Exploring a minibinder for a Virgibacillus DnaD domain-containing protein

The target sequence, possibly a single domain of this protein: MNYIKELNAFRQWLLINKLPTNAILLWHTLMMVNNLAGWKRNFNAPNVLVGQFSGLSIQRINEARKQLMEHELIICENGKRGKAPVYEMISFMDKRDHYQDQLPDQSQDQYQDQFRNILKHKQNEIKERKKEETGKEHLVMIYEENIGKLNPLLAFEFTQWVERVGEAIMLEAIKLTTKHNGRTFSYLEKILQEWTRANLETLEAVEAYERKKESHRTNTVPFRKQPAATGRSMFDELRLEVGR

The starting minibinder, 68 residues long: SLFDLFLAVARVFTIEQLRFSLENGREELRKIAEEGEDNYDPYQVAMLKMEVEATEIVLAEKEAEANQ

This is the structural model for those sequences.
Amino acid sequence: MNYIKELNAFRQWLLINKLPTNAILLWHTLMMVNNLAGWKRNFNAPNVLVGQFSGLSIQRINEARKQLMEHELIICENGKRGKAPVYEMISFMDKRDHYQDQLPDQSQDQYQDQFRNILKHKQNEIKERKKEETGKEHLVMIYEENIGKLNPLLAFEFTQWVERVGEAIMLEAIKLTTKHNGRTFSYLEKILQEWTRANLETLEAVEAYERKKESHRTNTVPFRKQPAATGRSMFDELRLEVGR
Amino acid sequence: SLFDLFLAVARVFTIEQLRFSLENGREELRKIAEEGEDNYDPYQVAMLKMEVEATEIVLAEKEAEANQ
Repeated sequence: MNYIKELNAFRQWLLINKLPTNAILLWHTLMMVNNLAGWKRNFNAPNVLVGQFSGLSIQRINEARKQLMEHELIICENGKRGKAPVYEMISFMDKRDHYQDQLPDQSQDQYQDQFRNILKHKQNEIKERKKEETGKEHLVMIYEENIGKLNPLLAFEFTQWVERVGEAIMLEAIKLTTKHNGRTFSYLEKILQEWTRANLETLEAVEAYERKKESHRTNTVPFRKQPAATGRSMFDELRLEVGR
Repeated sequence: SLFDLFLAVARVFTIEQLRFSLENGREELRKIAEEGEDNYDPYQVAMLKMEVEATEIVLAEKEAEANQ
């Protein structure tokens, strides 16, 4: 495995793919460990060693592994029963090496050119992603205006939740937290965890679920704003923009 | 920290490998500036800038050591 070429490919991949900071830390840490191990297909990386290099807790290592596996950047067998985890790095260049075996004399520069062309053709996808990221930035502002400050760790966790549940559902969760005078990220997170456990994947499912809860309370008005103003609330305007 | 990790990663490479990596990273930053940073995830652009900075620091350190 060519470490410097893999690093360059990963940087290009990151321009169009979202990966949490913990997963980026872990990817680099695993590459360094494999470099020390002599670039084996399968290598052991004890959690203590990974924690030392990355600065990650075991819990954050576990989360980062899931992210890397979901993005097909690694294969991992967890270190059950006291054994160190076994990792395989999925090479950006190995995918091109299989292609190169079919195309002799085609240089690795041709793979880089193909990868750049993919990035350029993905400009419209980047625009759609940037539109979503702009929405996430607005959601962070809405959270901080209505609930409380997000330190860097909580801001990272907040954006991870937005990626999981979508912007429309997150906006509804902020609105519900505000309605109930919740002032903590933990309050918002409990709502999102409840909805995730109930397998609510759409805004419509969330709204129906919450209406059912409101009917059990009988003495509460619907959370929907009464028709008394010609303008829409900030939350309603954002839902229309995010509702794609 | 992520910057400390980038420094550690850069230290495993030779001067020539660091120059190759730096050229690549600077080229990506130039293309991002030409296309407009608004077309990219600002967090990912910040990490690319951070990695390029770490590479520059380590390259300068190794070049200085080679001239001693």

The site is mostly helical. The binder's first helix lies against target Leu25, His28, Met32 and Phe53, and the following loop meets target Tyr3, Ile4 and Leu7. Its second helix runs from target Ile4 to Leu15, while its third reaches target Arg11, Thr21 and Ile24.

All structures and binding effects here are inferred by computation rather than observed. Each mutant is made from, and compared with, the best design so far, called the parent sequence.

1. Phe6His replaces a first-helix ring that rests against target His28. The predicted effect is weaker binding, so the parent sequence stays. The mutant cannot be placed reliably on the target, but the result suggests this spot prefers a nonpolar ring to a polar one.

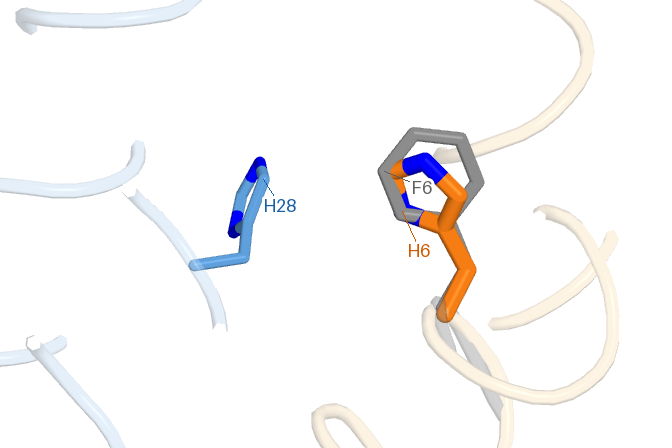
Phe6His beside target His28, with the old side chain gray, the new one orange and target residues blue. In every panel, a dashed line is a polar contact in that particular model; a bond that most other predictions lack is treated as absent in the text.

2. Val9Asn, Phe13Ser, Ser21Met and Glu51Met come together. Val9 touches target Met32, Phe13 covers target Tyr3, Ile4 and Leu7, and Ser21 and Glu51 make polar bonds to target Arg11. This mutant is predicted to bind far worse and is dropped. It has no dependable structure, and with both greasy and polar contacts altered, no single replacement can be blamed.

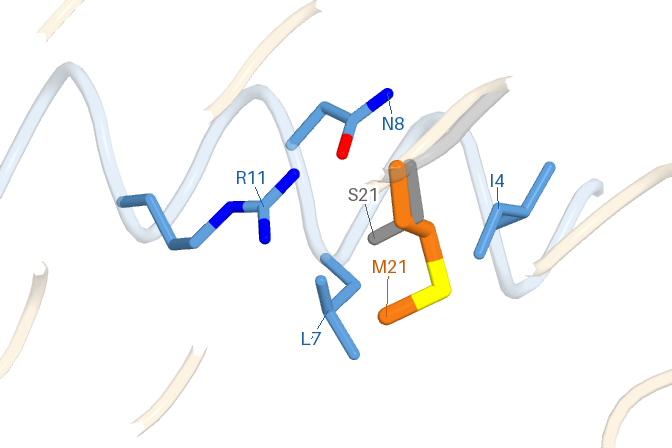
Ser21Met among target Ile4, Leu7, Asn8 and Arg11.

3. Tyr40Asp changes a binder loop residue that leans on target Leu15. Predicted affinity is compromised, and Tyr40 stays. Where the aspartate would sit is uncertain, though a short, charged side chain is plausibly a poor neighbor for leucine.

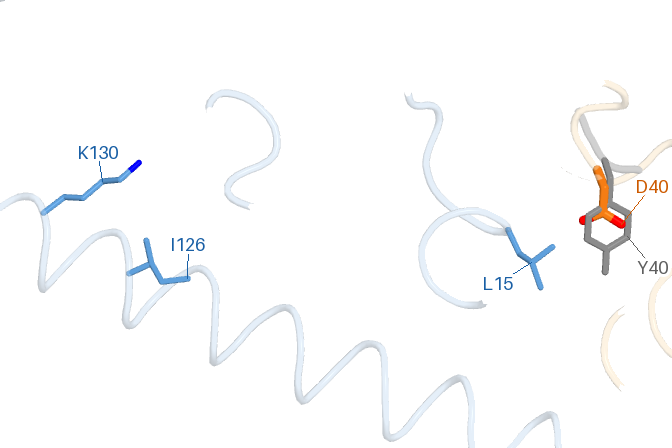
Tyr40Asp with target Leu15, Ile126 and Lys130.

4. Val9Asp puts an acid where the first helix meets target Met32. Computationally, this mutant compares very unfavorably with the parent sequence and is discarded. No trustworthy arrangement emerges, perhaps because burying a carboxylate against methionine strips away its water without supplying a partner.

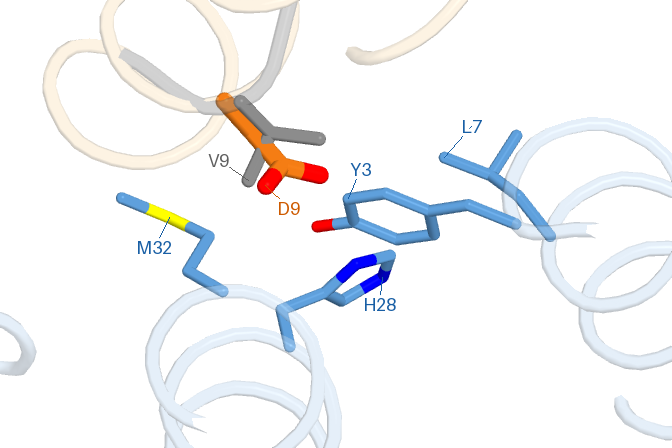
Val9Asp near target Tyr3, Leu7, His28 and Met32.

5. Glu51Arg reverses the charge of a third-helix residue that forms a salt bridge with target Arg11. With it in place, the binder is expected to fall far short of the parent sequence, so Glu51 remains. The new contacts are unresolved, but an attraction has probably become a repulsion between two arginines.

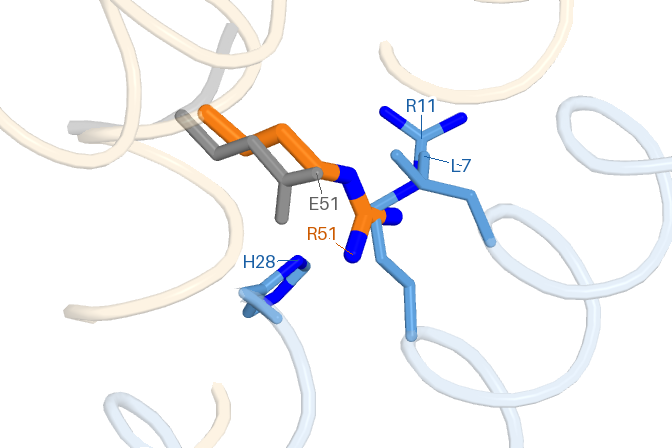
Glu51Arg with target Leu7, Arg11 and His28.

6. Tyr40Gln exchanges the loop ring on target Leu15 for a neutral amide. For this binder, the replacement is predicted to be roughly binding-neutral, and it is not adopted. Gln40 only grazes the leucine, but the binder shifts, bringing its Gln44 against target Leu15 and its Leu48 against target Arg11. The ring seems dispensable, so aspartate's trouble may have been its charge or shorter reach.

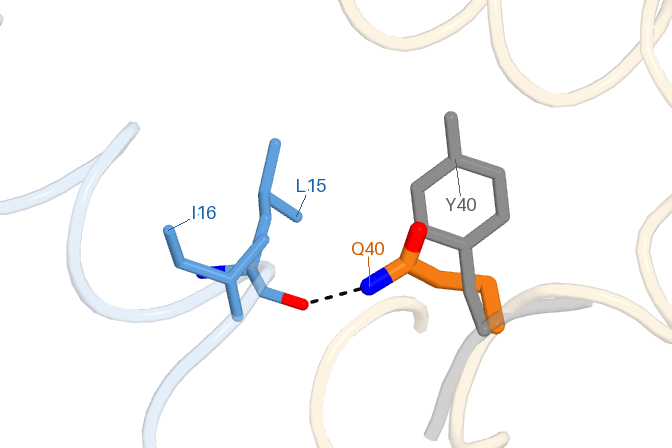
Tyr40Gln beside target Leu15 and Ile16.

7. Glu53Tyr changes a third-helix residue that has no lasting contact with the target. The predicted effect is much stronger binding, and this mutant becomes the parent sequence. Tyr53 lies against target Phe156, and binder Met50 gains a contact with target Leu153. The aromatic ring appears to extend the interface over a hydrophobic patch that glutamate could not use.

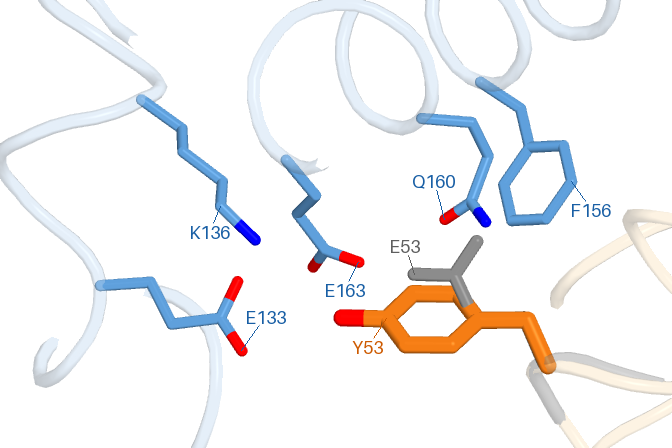
Glu53Tyr with target residues including Phe156, Gln160 and Glu163.

8. Phe13Tyr adds a hydroxyl to the loop ring nestled among target Tyr3, Ile4 and Leu7. The modelled interface binds far worse, so Phe13 stays. There is no reliable complex to inspect, but this nonpolar niche may lack either the room or a hydrogen-bond partner for the hydroxyl.

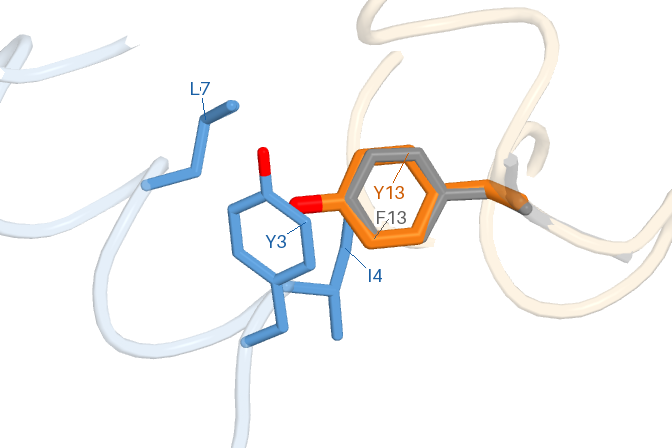
Phe13Tyr among target Tyr3, Ile4 and Leu7.

9. This mutant combines Ala8Leu, Ser21Tyr, Lys49Ala and Ile57Glu. Ala8 touches target Phe53 and Lys122, Ser21 meets target Ile4 and Arg11, Lys49 pairs with target Glu157, and Ile57 has no regular partner. Computed affinity is reduced, and the set is dropped. The binder shifts, with Leu8 reaching target Met32 and Tyr21 spreading over target Ile4, Leu7, Asn8 and Arg11, still hydrogen-bonded to the arginine. Ala49 and Glu57 make no lasting contact. Binder Glu28 gains a salt bridge to target Arg11, but losing the Lys49 bridge and Met50's hold on target Leu153 and Phe156 may outweigh it.

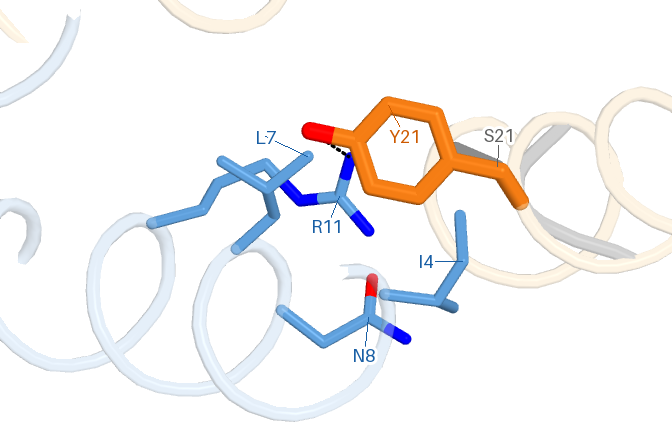
Ser21Tyr with target Ile4, Leu7, Asn8 and Arg11.

10. Phe13Tyr returns with Ser21Thr, Ala46Leu and Glu61Lys. Phe13 and Ser21 both touch target Ile4, Ala46 brushes target Phe156 and Glu157, and Glu61 has no consistent contact. Computationally, the mutant binds much less favorably than the parent sequence and is set aside. Its placement is unclear. Phe13Tyr could account for the loss alone, so we learn little about the other replacements.

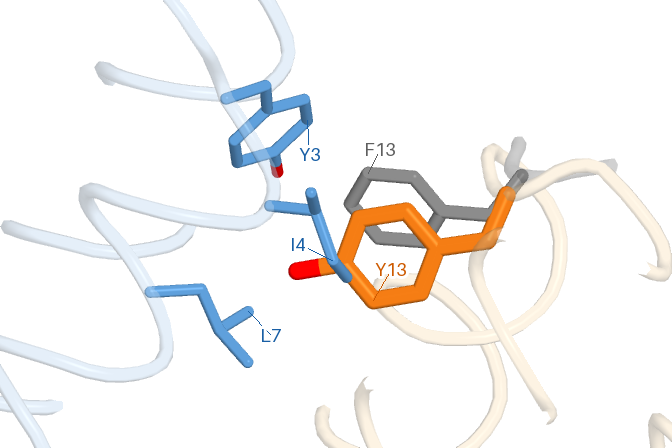
Phe13Tyr in the combined mutant, with target Tyr3, Ile4 and Leu7.

11. Ile32Phe enlarges a second-helix residue that sits against target Leu15. With this replacement, the binder is predicted to underperform the parent sequence, and Ile32 is retained. Phe32 touches the same leucine, so the contacts do not explain the difference.

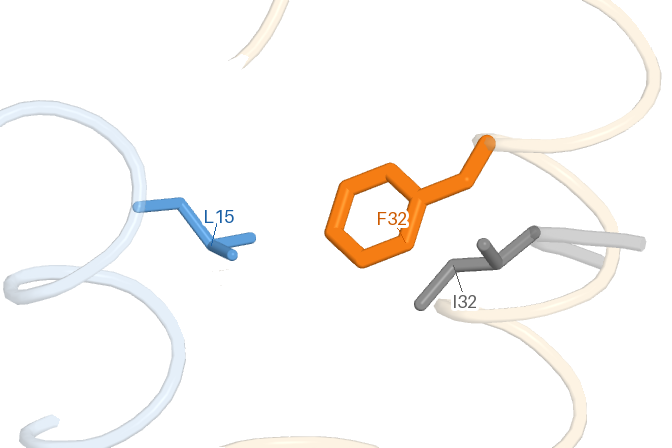
Ile32Phe beside target Leu15.

12. Leu5Phe, Ala8Glu, Lys31Ala and Glu35Lys arrive together. Leu5 touches target Leu25, His28 and Phe53, Ala8 touches target Phe53 and Lys122, and the other two, on the second helix, have no steady partners. The combination helps predicted binding and becomes the parent sequence. Phe5 keeps its neighbors and adds target Ser54, while Glu8 keeps its own but sits near the like charge of target Glu125. Binder Leu2 and Met47 both gain target Leu153, and Ala31 and Lys35 remain unengaged. Fuller packing may be responsible, though no replacement is tested alone.

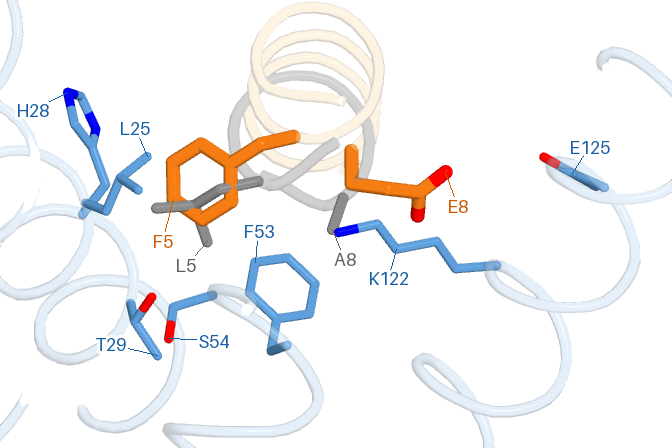
Leu5Phe and Ala8Glu with target residues including Leu25, His28, Phe53, Ser54, Lys122 and Glu125.

13. Gln17Trp puts a large ring system where the second helix touches target Ile4. The expected effect is far weaker binding, so Gln17 stays. No convincing bound structure results, possibly because tryptophan is too bulky to fit against this target helix.

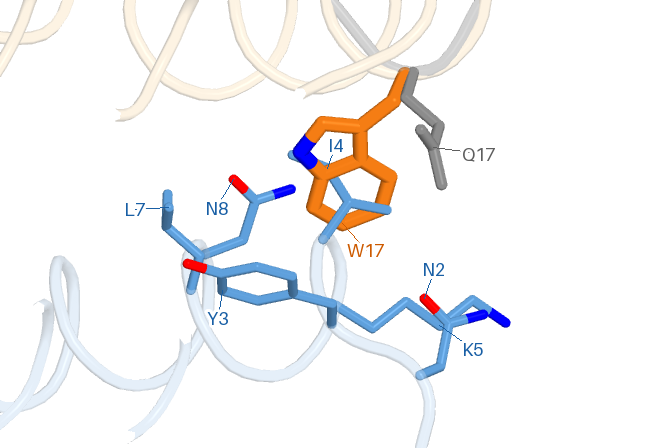
Gln17Trp near target Tyr3, Ile4, Leu7 and Asn8.

14. Phe13Ile trades the ring against target Tyr3, Ile4 and Leu7 for a branched aliphatic chain. For this mutant, the interface is predicted to bind far worse, and the parent sequence stands. Its geometry is uncertain, but together with Phe13Tyr it suggests that the niche needs phenylalanine's shape as well as its greasiness.

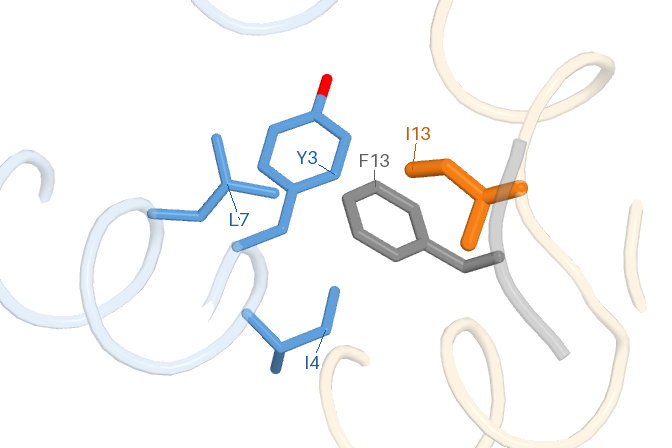
Phe13Ile among target Tyr3, Ile4 and Leu7.

15. Ser21Trp replaces the small second-helix residue that touches target Ile4 and hydrogen-bonds to target Arg11. Expected affinity is severely compromised, and Ser21 is kept. The mutant finds no clear position on the target. Tryptophan removes the serine hydroxyl and probably crowds the arginine.

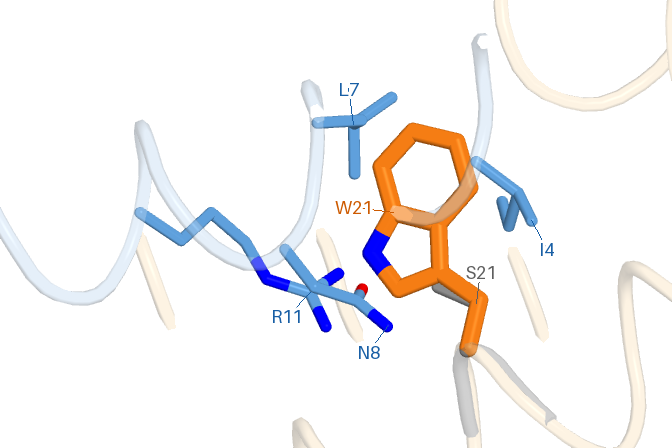
Ser21Trp with target Ile4, Leu7, Asn8 and Arg11.

16. Phe20Ile trims another second-helix residue resting on target Ile4. Computationally, this mutant compares favorably with the parent sequence and takes its place. Ile20 still touches target Ile4. Binder Glu28 settles against target Arg11 but loses its hydrogen bond to target Gln12, while binder Val12 and Ser21 leave target Tyr3 and Ile4, respectively. The smaller side chain may let the helix seat better, though these contacts offer no clear explanation.

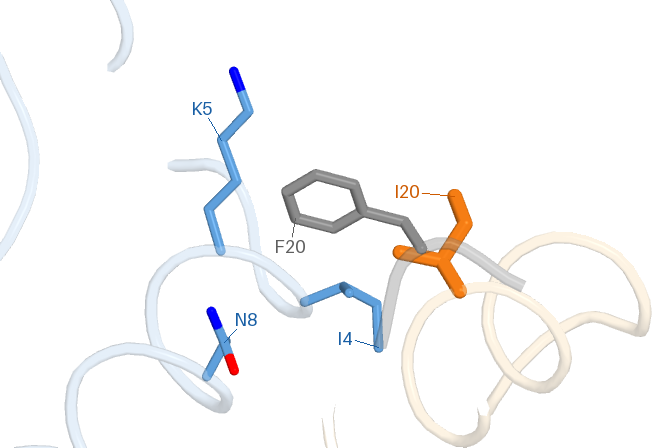
Phe20Ile beside target Ile4, Lys5 and Asn8.

The best design carries Leu5Phe, Ala8Glu, Phe20Ile, Lys31Ala, Glu35Lys and Glu53Tyr. Its interface is modelled with confidence, and it is predicted to bind far better than the starting design.

Its sequence is: SLFDFFLEVARVFTIEQLRISLENGREELRAIAEKGEDNYDPYQVAMLKMEVYATEIVLAEKEAEANQ

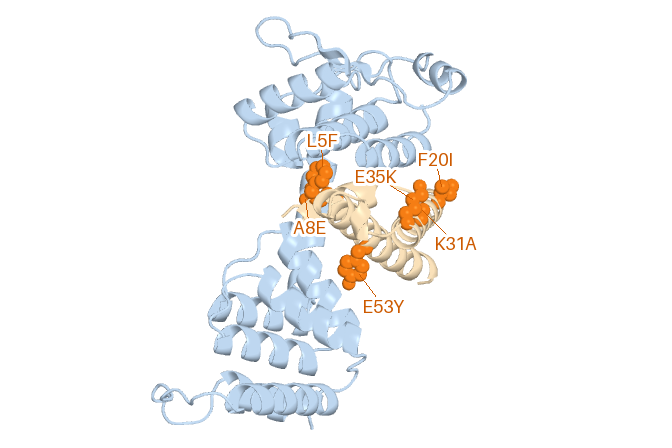
The whole final complex, with the target pale blue, the binder pale orange and side chains that differ from the start as orange spheres.

So what does this target want? The predictions favor well-fitted nonpolar side chains at several binder positions: phenylalanine at 13 against target Tyr3, Ile4 and Leu7, phenylalanine at 6 against target His28, and valine at 9 against target Met32. The clearest gain comes from tyrosine at 53, which joins binder Met50 on the patch formed by target Leu153 and Phe156. Isoleucine is preferred to phenylalanine at 20 and 32, while phenylalanine at 5 is supported only as part of a group.

Around target Arg11, the predictions favor polar partners, with a small hydrogen-bonding serine at binder position 21 and a glutamate at 51. They argue against arginine at 51, aspartate at 9 or 40, histidine at 6, tryptophan at 17 or 21, and even seemingly mild replacements of Phe13.